Target: DUF3291 domain-containing protein, from the Bacteroidota/Chlorobiota group

Target sequence: MLLYHYTHITTALDKINEDAILKVQKESQDNTLKPALWFSANKKFETSALKGFINQETGKFNQFKTFEDQLTTIGWVRYVAETNTIPFLSWKDYTHVSGIELSDIKKMEKIHKDLGSDTSEWHCSFEDIHFDKLLRAEVYTNNWVDLNEKNLIDAIKKAKWLNE

Starting minibinder sequence: MFEVYSYDTGEWYEATPDDDDDDDDDDNDVYYAEAEDSDGDDVYYVVIVYDDGDYMAYVADDDSYFGWLFVDFSFYFLKVRRVN

In silico complex, binder last:
């Protein structure tokens, strides 16, 4: 089964320039909860991966509402993994071992369901994933294509904030 | 008012309404907290109050691009509480 870690172009550029590794999110997670790196089984996109953004001068908050809105602003990248090569946990299994209160789990599930997510598609790794363990990386132009220099340049042309 | 718990510092930080009020009202109510991590670097949280009164906190990415902070809605489990 294929799993996808959805992100945007500037995050992918940082990975090219720094480390070829997907890291668990440690700085913003409960020290009593096990830090996790999240993937989705949704091969179209994962709606919980739509970014919000805050204007630092005004404090004004906005969120991308659709795949296309984000595509034409900051772009889409996904890292592809295969479940037989990496020990992923499903959302259901994660919630049993995470230490998160049941009420918080139900609140998270309700909020993201109302936003169009399916938590049964959510999978995580408790370990960092080096790029050599990934099946591939992809960028969205008119479809999902291999993340190489040519395709990245084409995707950046569509992403308004990356052009000015 | 809300407070957001930083797992890195072990402290609660006050989240206050953004200065732009909720006149843009196809959107949820938003509260913004400025904090520091254990290294003394700025960390930003946002609390979103949804239409049914449920609320969640998210961390804003420190990726300042064209004067914007990005909020990653992916799968963070931040403790948040209503105060006052």
């Amino acid at each position: 089964m294929l799993l996808y870690h959805y992100t945007h172009i500037t995050t992918a550029l940082d990975k090219i320039n720094e480390d070829a590794i997907l890291k668990v999110q440690k700085e913003s997670q409960d020290n009593t909860l096990k830090p996790a790196l999240w993937f989705s089984a949704n091969k179209k996109f994962e709606t919980s991966a739509l970014k919000g953004f805050i204007n630092q001068e005004t404090g004004k908050f906005n969120q991308f509402k659709t795949f296309e809105d984000q595509l034409t602003t900051i772009g889409w990248v996904r890292y592809v993994a295969e479940t037989n090569t990496i020990p992923f946990l499903s959302w259901k299994d994660y919630t049993h071992v995470s230490g998160i209160e049941l009420s918080d789990i139900k609140k998270m599930e309700k909020i993201h369901k109302d936003l169009g997510s399916d938590t049964s598609e959510w999978h995580c790794s408790f370990e960092d994933i080096h790029f050599d363990k990934l099946l591939r990386a992809e960028v969205y132009t008119n479809n999902w294509v291999d993340l190489n220099e040519k395709n990245l340049i084409d995707a950046i042309k569509k992403a308004k904030w990356l052009n000015e | 008012m809300f407070e957001v718990y930083s797992y890195d510092t072990g402290e609660w930080y006050e989240a206050t309404p953004d200065d732009d009020d909720d006149d843009d009202d196809d959107d949820n109510d938003v509260y913004y907290a400025e904090a520091e991590d254990s290294d003394g670097d700025d960390v930003y949280y946002v609390v979103i109050v949804y239409d049914d009164g449920d609320y969640m906190a998210y961390v804003a990415d420190d990726d300042s691009y064209f004067g914007w902070l990005f909020v990653d809605f992916s799968f963070y489990f931040l403790k948040v509480r209503r105060v006052n």

All target–binder structures were computed, and the binding outcomes drawn from them are predictions rather than measurements.

## Candidate 1: Asp54Phe

The starting design served as the first reference. Asp54Phe replaced an aspartate in the binder's fifth strand that lay against target Lys107. The candidate ranked about the same and was not kept. Phe54 reached target Ile111 as well as Lys107, and binder Phe75 picked up target Trp91 and Met108, but the added hydrophobic contact brought no predicted benefit.

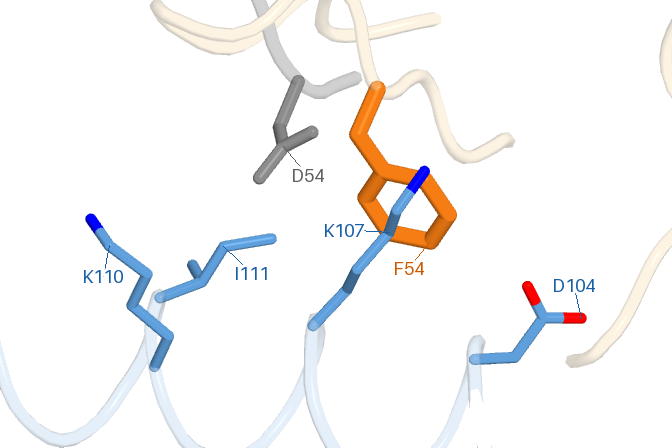
Asp54Phe, with the old side chain in gray, the new one in orange, and target Asp104, Lys107, Lys110 and Ile111 in blue. These views use one predicted model apiece and draw its polar contacts as dashes; only those that persist from model to model count as bonds in the text.

## Candidate 2: Asp18Asn

Binder loop residue Asp18 only grazed target Gly59 and Lys60. Removing its charge with Asp18Asn was predicted to be tolerated, and the reference stayed. The new amide formed a hydrogen bond to the backbone of target Gly59, which may have done little more than replace a bond to water.

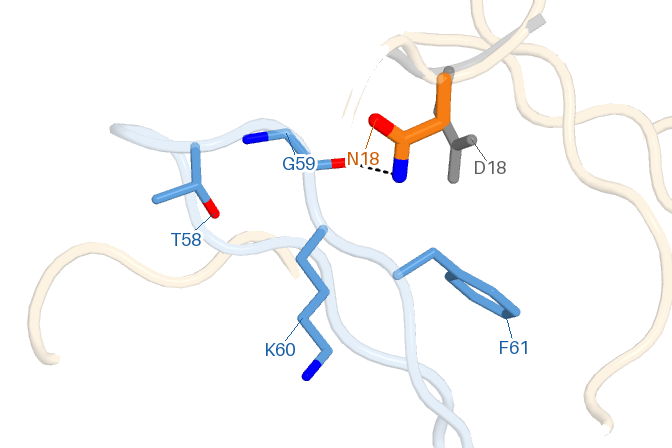
Asp18Asn beside target Thr58, Gly59, Lys60 and Phe61.

## Candidate 3: Tyr50Arg/Lys79His

Tyr50, in the binder's fourth strand, rested on target Ile111, while binder Lys79 brushed target Asp30. With both swapped, the design was predicted to bind worse and was dropped. It could not be placed reliably on the target, so its contacts were unknown. Arginine may have been a poor substitute for a ring beside target Ile111 and the positive Lys110, although neither swap was tested alone.

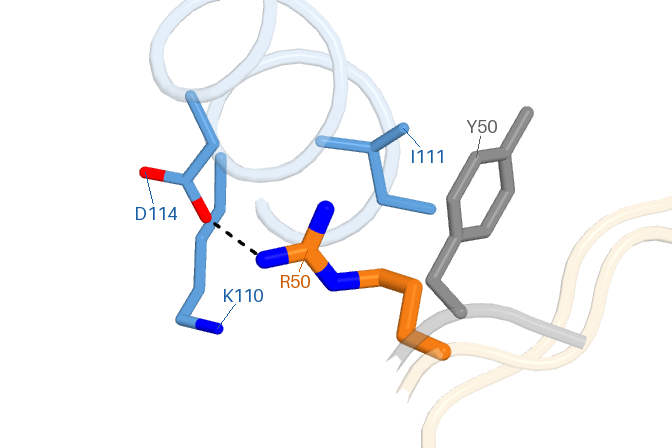
Tyr50Arg with target Lys110, Ile111 and Asp114.

## Candidate 4: Val46Phe/Val59Ala

This pair enlarged binder Val46, which touched target Ile54 from the fourth strand, and trimmed binder Val59, which had no consistent partner on the target. The ranking hardly moved, leaving the reference in place. Phe46 still met Ile54 and Ala59 made no steady contact, suggesting that position 46 had room for a ring but nothing extra to offer it.

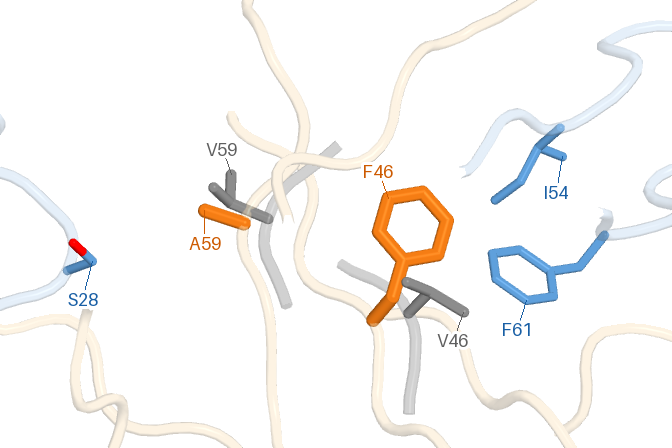
Val46Phe/Val59Ala with target Ser28, Ile54 and Phe61.

## Candidate 5: Ser74Leu

Ser74Leu put a hydrophobic side chain at a binder loop position that had made only faint contact with target Ser48. The candidate was level with the reference by the score and was set aside. Leu74 settled against target Trp38 and Trp122, and binder Phe77 gained target Asp104. Reaching these tryptophans was apparently not enough in itself.

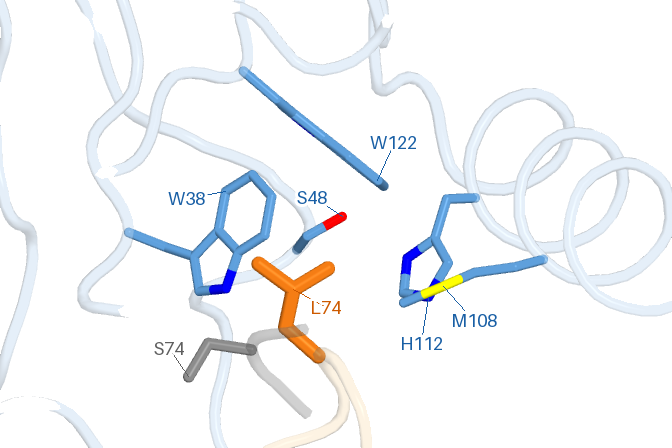
Ser74Leu among target Trp38, Ser48, Met108, His112 and Trp122.

## Candidate 6: Tyr65Phe

Binder Tyr65 leaned from a loop onto target Trp161 and Leu162. Deleting its hydroxyl with Tyr65Phe was predicted to be tolerated, though the swap was not adopted. Phe65 kept the same partners, and binder Val59 now touched target Glu27. The ring seemed sufficient for this packing.

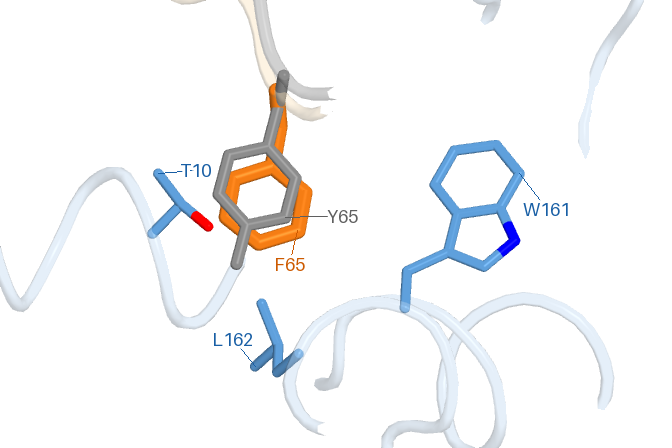
Tyr65Phe near target Thr10, Trp161 and Leu162.

## Candidate 7: Phe66Tyr/Phe77Leu

Both swaps fell in binder loops, where Phe66 contacted target Trp161 and Glu164, and Phe77 sat among target Trp91, Tyr94, Ile100 and Met108. Predicted binding was about the same, so the reference held. Tyr66 retained only Glu164, while Leu77 lay against target Leu33, Ile100 and Asp104. Binder Phe75 took over Trp91 and Met108, which may have compensated for the missing ring.

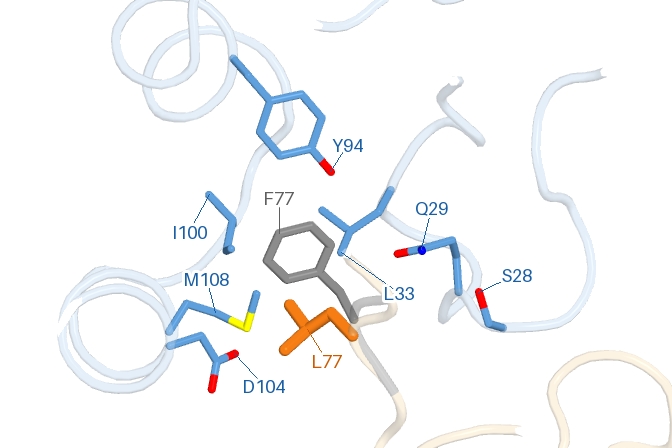
Phe77Leu with target residues including Leu33, Tyr94, Ile100, Asp104 and Met108.

## Candidate 8: Tyr7Leu/Val46Pro

Binder Tyr7 lay along target Ser28, Gln29 and Asp30, and binder Val46 touched target Ile54. Tyr7Leu/Val46Pro ranked worse and was discarded. No dependable model of the complex emerged. Proline lacks a backbone amide hydrogen and could have disrupted the fourth strand at a site where phenylalanine had been accepted, but the loss of the Tyr7 ring could also have mattered.

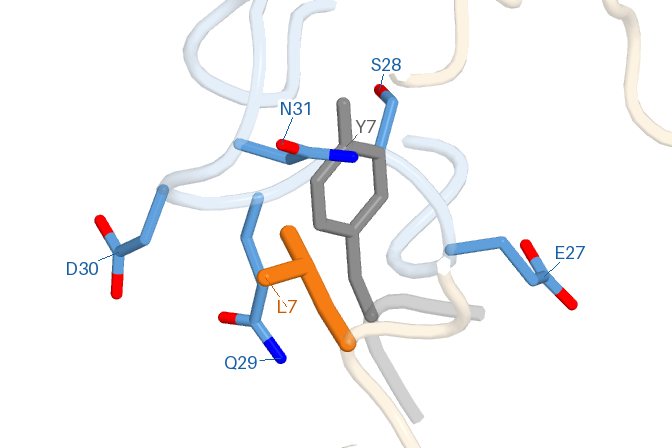
Tyr7Leu alongside the target loop from Glu27 to Asn31.

## Candidate 9: Val30Ile/Phe73Leu

Target Phe61 was a partner of both binder Val30, in the third strand, and binder Phe73, which also touched target Gly52 and Gln63. Val30Ile/Phe73Leu ranked alongside the reference without replacing it. Both new residues kept those contacts, and Leu73 added a backbone hydrogen bond to target His112. Elsewhere, binder Val46 reached Phe61 and binder Tyr76 lost its packing against target Gln25. Hydrophobic character seemed to matter more here than exact shape.

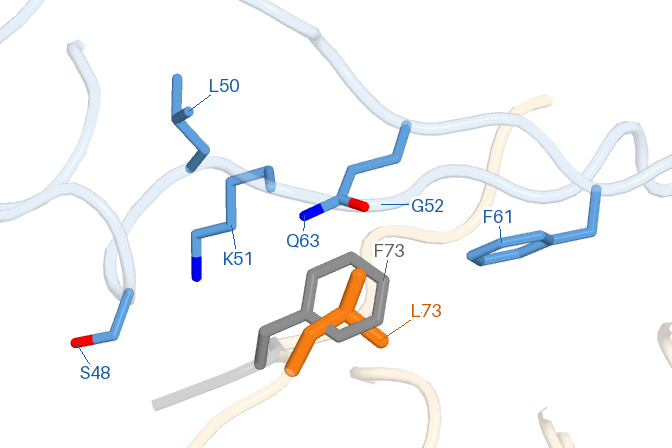
Phe73Leu with target residues including Gly52, Phe61 and Gln63.

## Candidate 10: Phe77Met/Lys79Phe

These swaps changed binder Phe77, in the hydrophobic patch of target Trp91, Tyr94, Ile100 and Met108, and binder Lys79, just within reach of target Asp30. The pair was predicted to be damaging and was rejected. The pose was too uncertain for contacts to explain why. Leucine had been tolerated at position 77, and both candidates that removed Lys79 ranked worse, hinting that its charge mattered, though it was never changed alone.

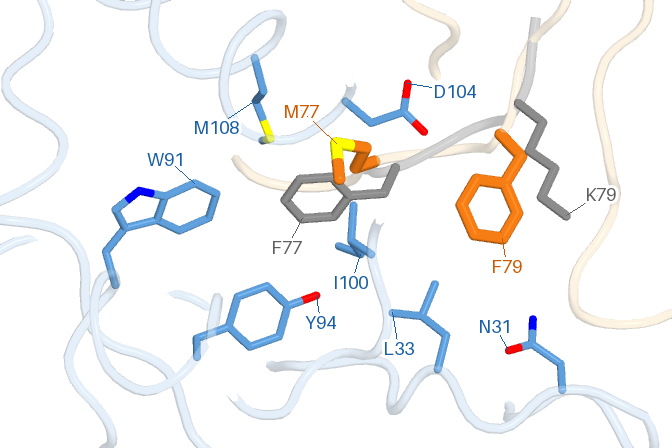
Phe77Met/Lys79Phe with target residues including Asn31, Trp91, Tyr94, Ile100 and Met108.

## Candidate 11: Ala60Trp/Phe70Tyr

Binder Ala60 had no lasting target contact, whereas Phe70, in the binder's sixth strand, nestled against target Phe53, Ile74 and Trp161. Ala60Trp/Phe70Tyr was inferior by the score and went no further. Its placement on the target was unresolved. Burying a hydroxyl among nonpolar residues may have been costly, or the bulky tryptophan may not have fitted; the two effects could not be separated.

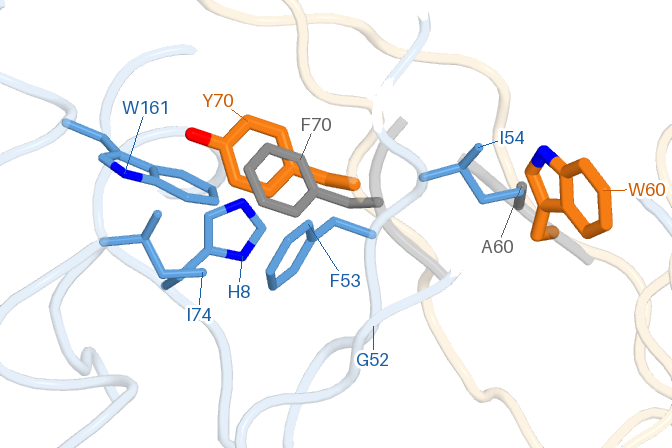
Ala60Trp/Phe70Tyr with target His8, Gly52, Phe53, Ile54, Ile74 and Trp161.

## Candidate 12: Asp63Glu/Phe66Ile

Binder Asp63 sat near the like charge of target Asp14, and binder Phe66 lay on target Trp161 and Glu164. Swapping both made no real difference to the ranking, and neither change was retained. Glu63 formed a hydrogen bond to target Thr11 but remained close to Asp14, while Ile66 only skimmed Trp161. The new bond and the reduced packing may have offset each other.

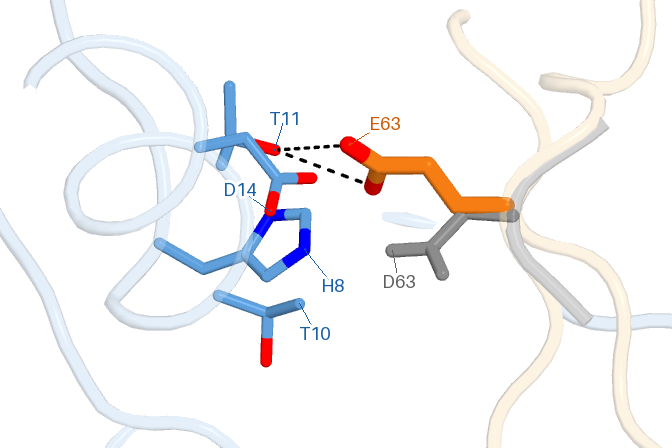
Asp63Glu near target His8, Thr10, Thr11 and Asp14.

## Candidate 13: Asp18Asn/Trp68Tyr

Asp18Asn, at the fringe of target Gly59 and Lys60, returned together with Trp68Tyr in the binder's sixth strand, where the tryptophan touched target Phe53, Ile54, Asn55 and Trp161. This candidate was predicted to bind far better and became the reference.

Tyr68 kept the same partners, and Asn18 hydrogen-bonded to the backbone of target Gly59 and Phe61. Binder Ser6 and Tyr45 gained hydrogen bonds to target Gln29, binder Asp22 formed a salt bridge with target Lys60, and binder Tyr76 lost its packing against target Gln25. Since Asp18Asn alone had been neutral, the gain pointed to Tyr68, by itself or in concert with Asn18. Its own contacts did not explain so large an effect, but the smaller ring may have let the binder seat differently.

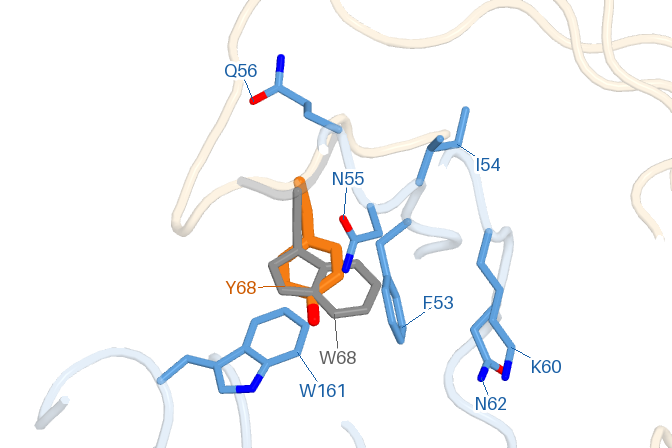
Trp68Tyr with target residues including Phe53, Ile54, Asn55 and Trp161.

## Candidate 14: Phe73Leu/Ser74Gly

In the new reference, binder Phe73 contacted target Gly52, Phe61 and Gln63, and binder Ser74 lightly touched target Ser48, His112 and Trp122. Shrinking both was predicted to be tolerated but was not carried forward. Leu73 preserved the packing, and Gly74 made a backbone-to-backbone hydrogen bond with Ser48. Binder Tyr76 gained target Gln25 and Trp38, while the recent links to target Gln29 and Lys60 disappeared, so gains and losses may have balanced.

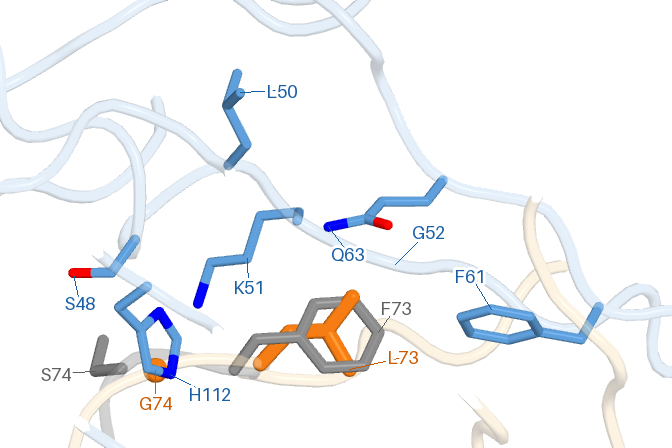
Phe73Leu/Ser74Gly with target residues including Ser48, Gly52, Phe61, Gln63 and His112.

## Candidate 15: Leu78Tyr

Binder loop residue Leu78 scarcely reached target Gln29. Leu78Tyr was comparable by the score, and the reference was unchanged. The ring rested more fully on Gln29 and binder Tyr76 engaged target Gln25, but binder Ser6 lost its hydrogen bond to Gln29. This looked like an exchange of contacts of similar worth.

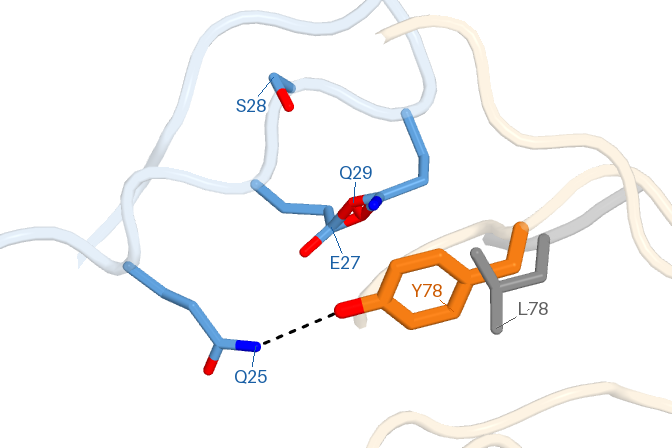
Leu78Tyr beside target Gln25, Glu27, Ser28 and Gln29.

## Candidate 16: Tyr32Val

Tyr32Val shortened a side chain in the binder's third strand that pressed on target Ile54. The design ranked better and took over as the reference. Val32 still touched Ile54, now joined by binder Tyr44 and Ala60. Binder Asn18 lost its bond to target Gly59 but packed against target Phe61, and binder Asp52 was no longer near the like charge of target Asp114. Valine suits strands, and its smaller size may have let its neighbors close around Ile54.

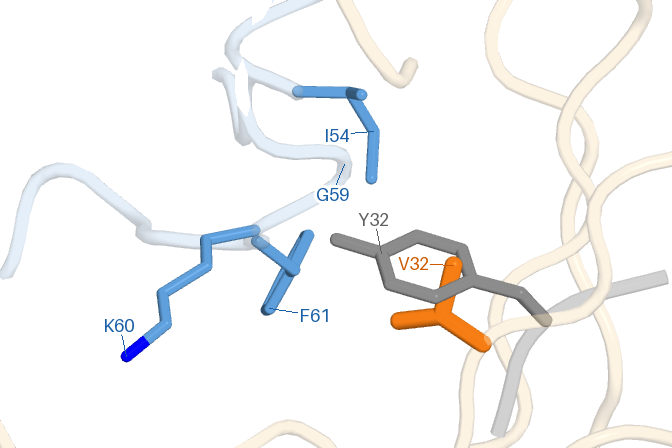
Tyr32Val with target Ile54, Gly59, Lys60 and Phe61.

## Candidate 17: Leu69Lys/Ser74Met

Leu69, in the binder's sixth strand, paired its backbone with target Ile54 and touched target Gln56. Binder Ser74 made only glancing contact with target Ser48, Met108, His112 and Trp122. Leu69Lys/Ser74Met was predicted to be advantageous, and both swaps entered the reference.

Lys69 kept the leucine's contacts. Met74 lay against target Trp38, Glu46, Ser48 and Trp122 and formed a backbone-to-backbone hydrogen bond with Ser48. Binder Ser64, Tyr65 and Phe66 gained contacts with target Gln56, Asp14 and Trp161, respectively, while binder Val32 and Ala60 left Ile54 and binder Asp62 lost a salt bridge to target Lys51. Methionine combined the packing seen with Leu74 and the hydrogen bond seen with Gly74, which may explain the gain, although a contribution from Lys69 could not be excluded.

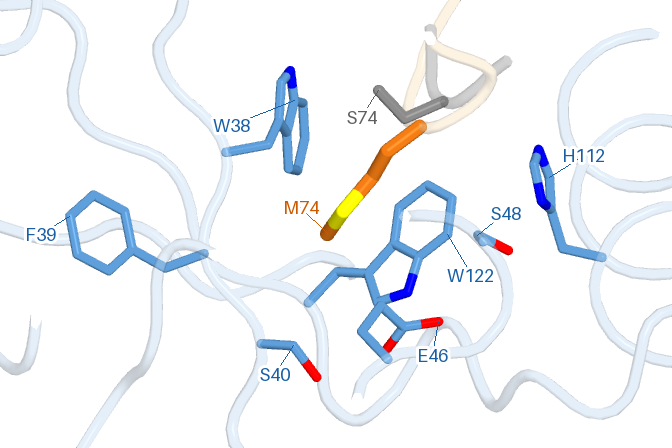
Ser74Met with target residues including Trp38, Glu46, Ser48 and Trp122.

## Candidate 18: Asp22Phe

By this stage, binder loop residue Asp22 had no persistent contact with the target. Asp22Phe ranked about the same and was not taken up. The phenylalanine found no steady partner either, probably because it lay too far from the target surface.

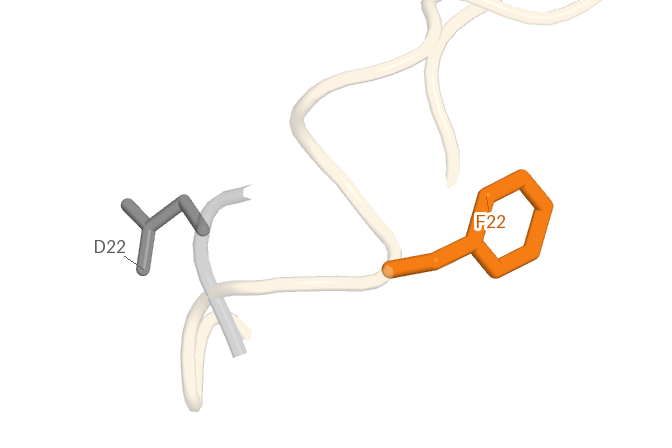
Asp22Phe, with the old binder overlaid on the new pose and no target residue near enough to draw.

## The final design

The best design overall was candidate 17, which carried Asp18Asn/Tyr32Val/Trp68Tyr/Leu69Lys/Ser74Met. It ranked far better than the starting design, and its interface was predicted with confidence.

Final sequence: MFEVYSYDTGEWYEATPNDDDDDDDDDNDVYVAEAEDSDGDDVYYVVIVYDDGDYMAYVADDDSYFGYKFVDFMFYFLKVRRVN

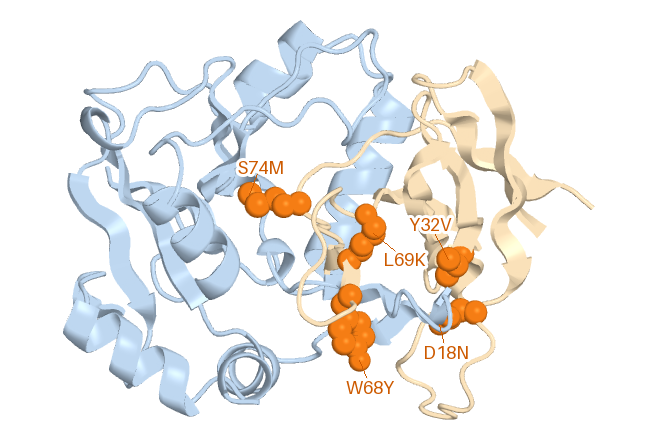
The final complex, with the target in pale blue, the binder in pale orange and side chains that differ from the start as orange spheres.

## What the target wants from a binder

The predictions favored a binder that paired its backbone with the target's, through binder Gly67, Lys69 and Val71 opposite target Gln56, Ile54 and Gly52. Rings at binder positions 68 and 70 covered target Phe53 and Trp161, with tyrosine preferred to tryptophan at 68 when Asn18 was present. Hydrophobic side chains at binder positions 30, 46, 48 and 73 surrounded target Phe61, with some latitude in shape at 30, 46 and 73. Nearby, valine was preferred to tyrosine at binder position 32.

In the following binder loop, the favored arrangement had Met74, introduced with Lys69, against target Trp38 and Trp122, and Phe75 and Phe77 over the hydrophobic patch around target Ile100 and Met108. Binder aspartates 27, 52 and 72 met target Lys65, Lys110 and Lys51.

The predictions gave no reward for simply adding rings at binder positions 22, 46, 54 or 78. They argued for caution with proline in the fourth strand, a hydroxyl at 70, bulk at 60, methionine at 77, and replacing binder Tyr7, Tyr50 or Lys79, though each of these warnings came from paired swaps.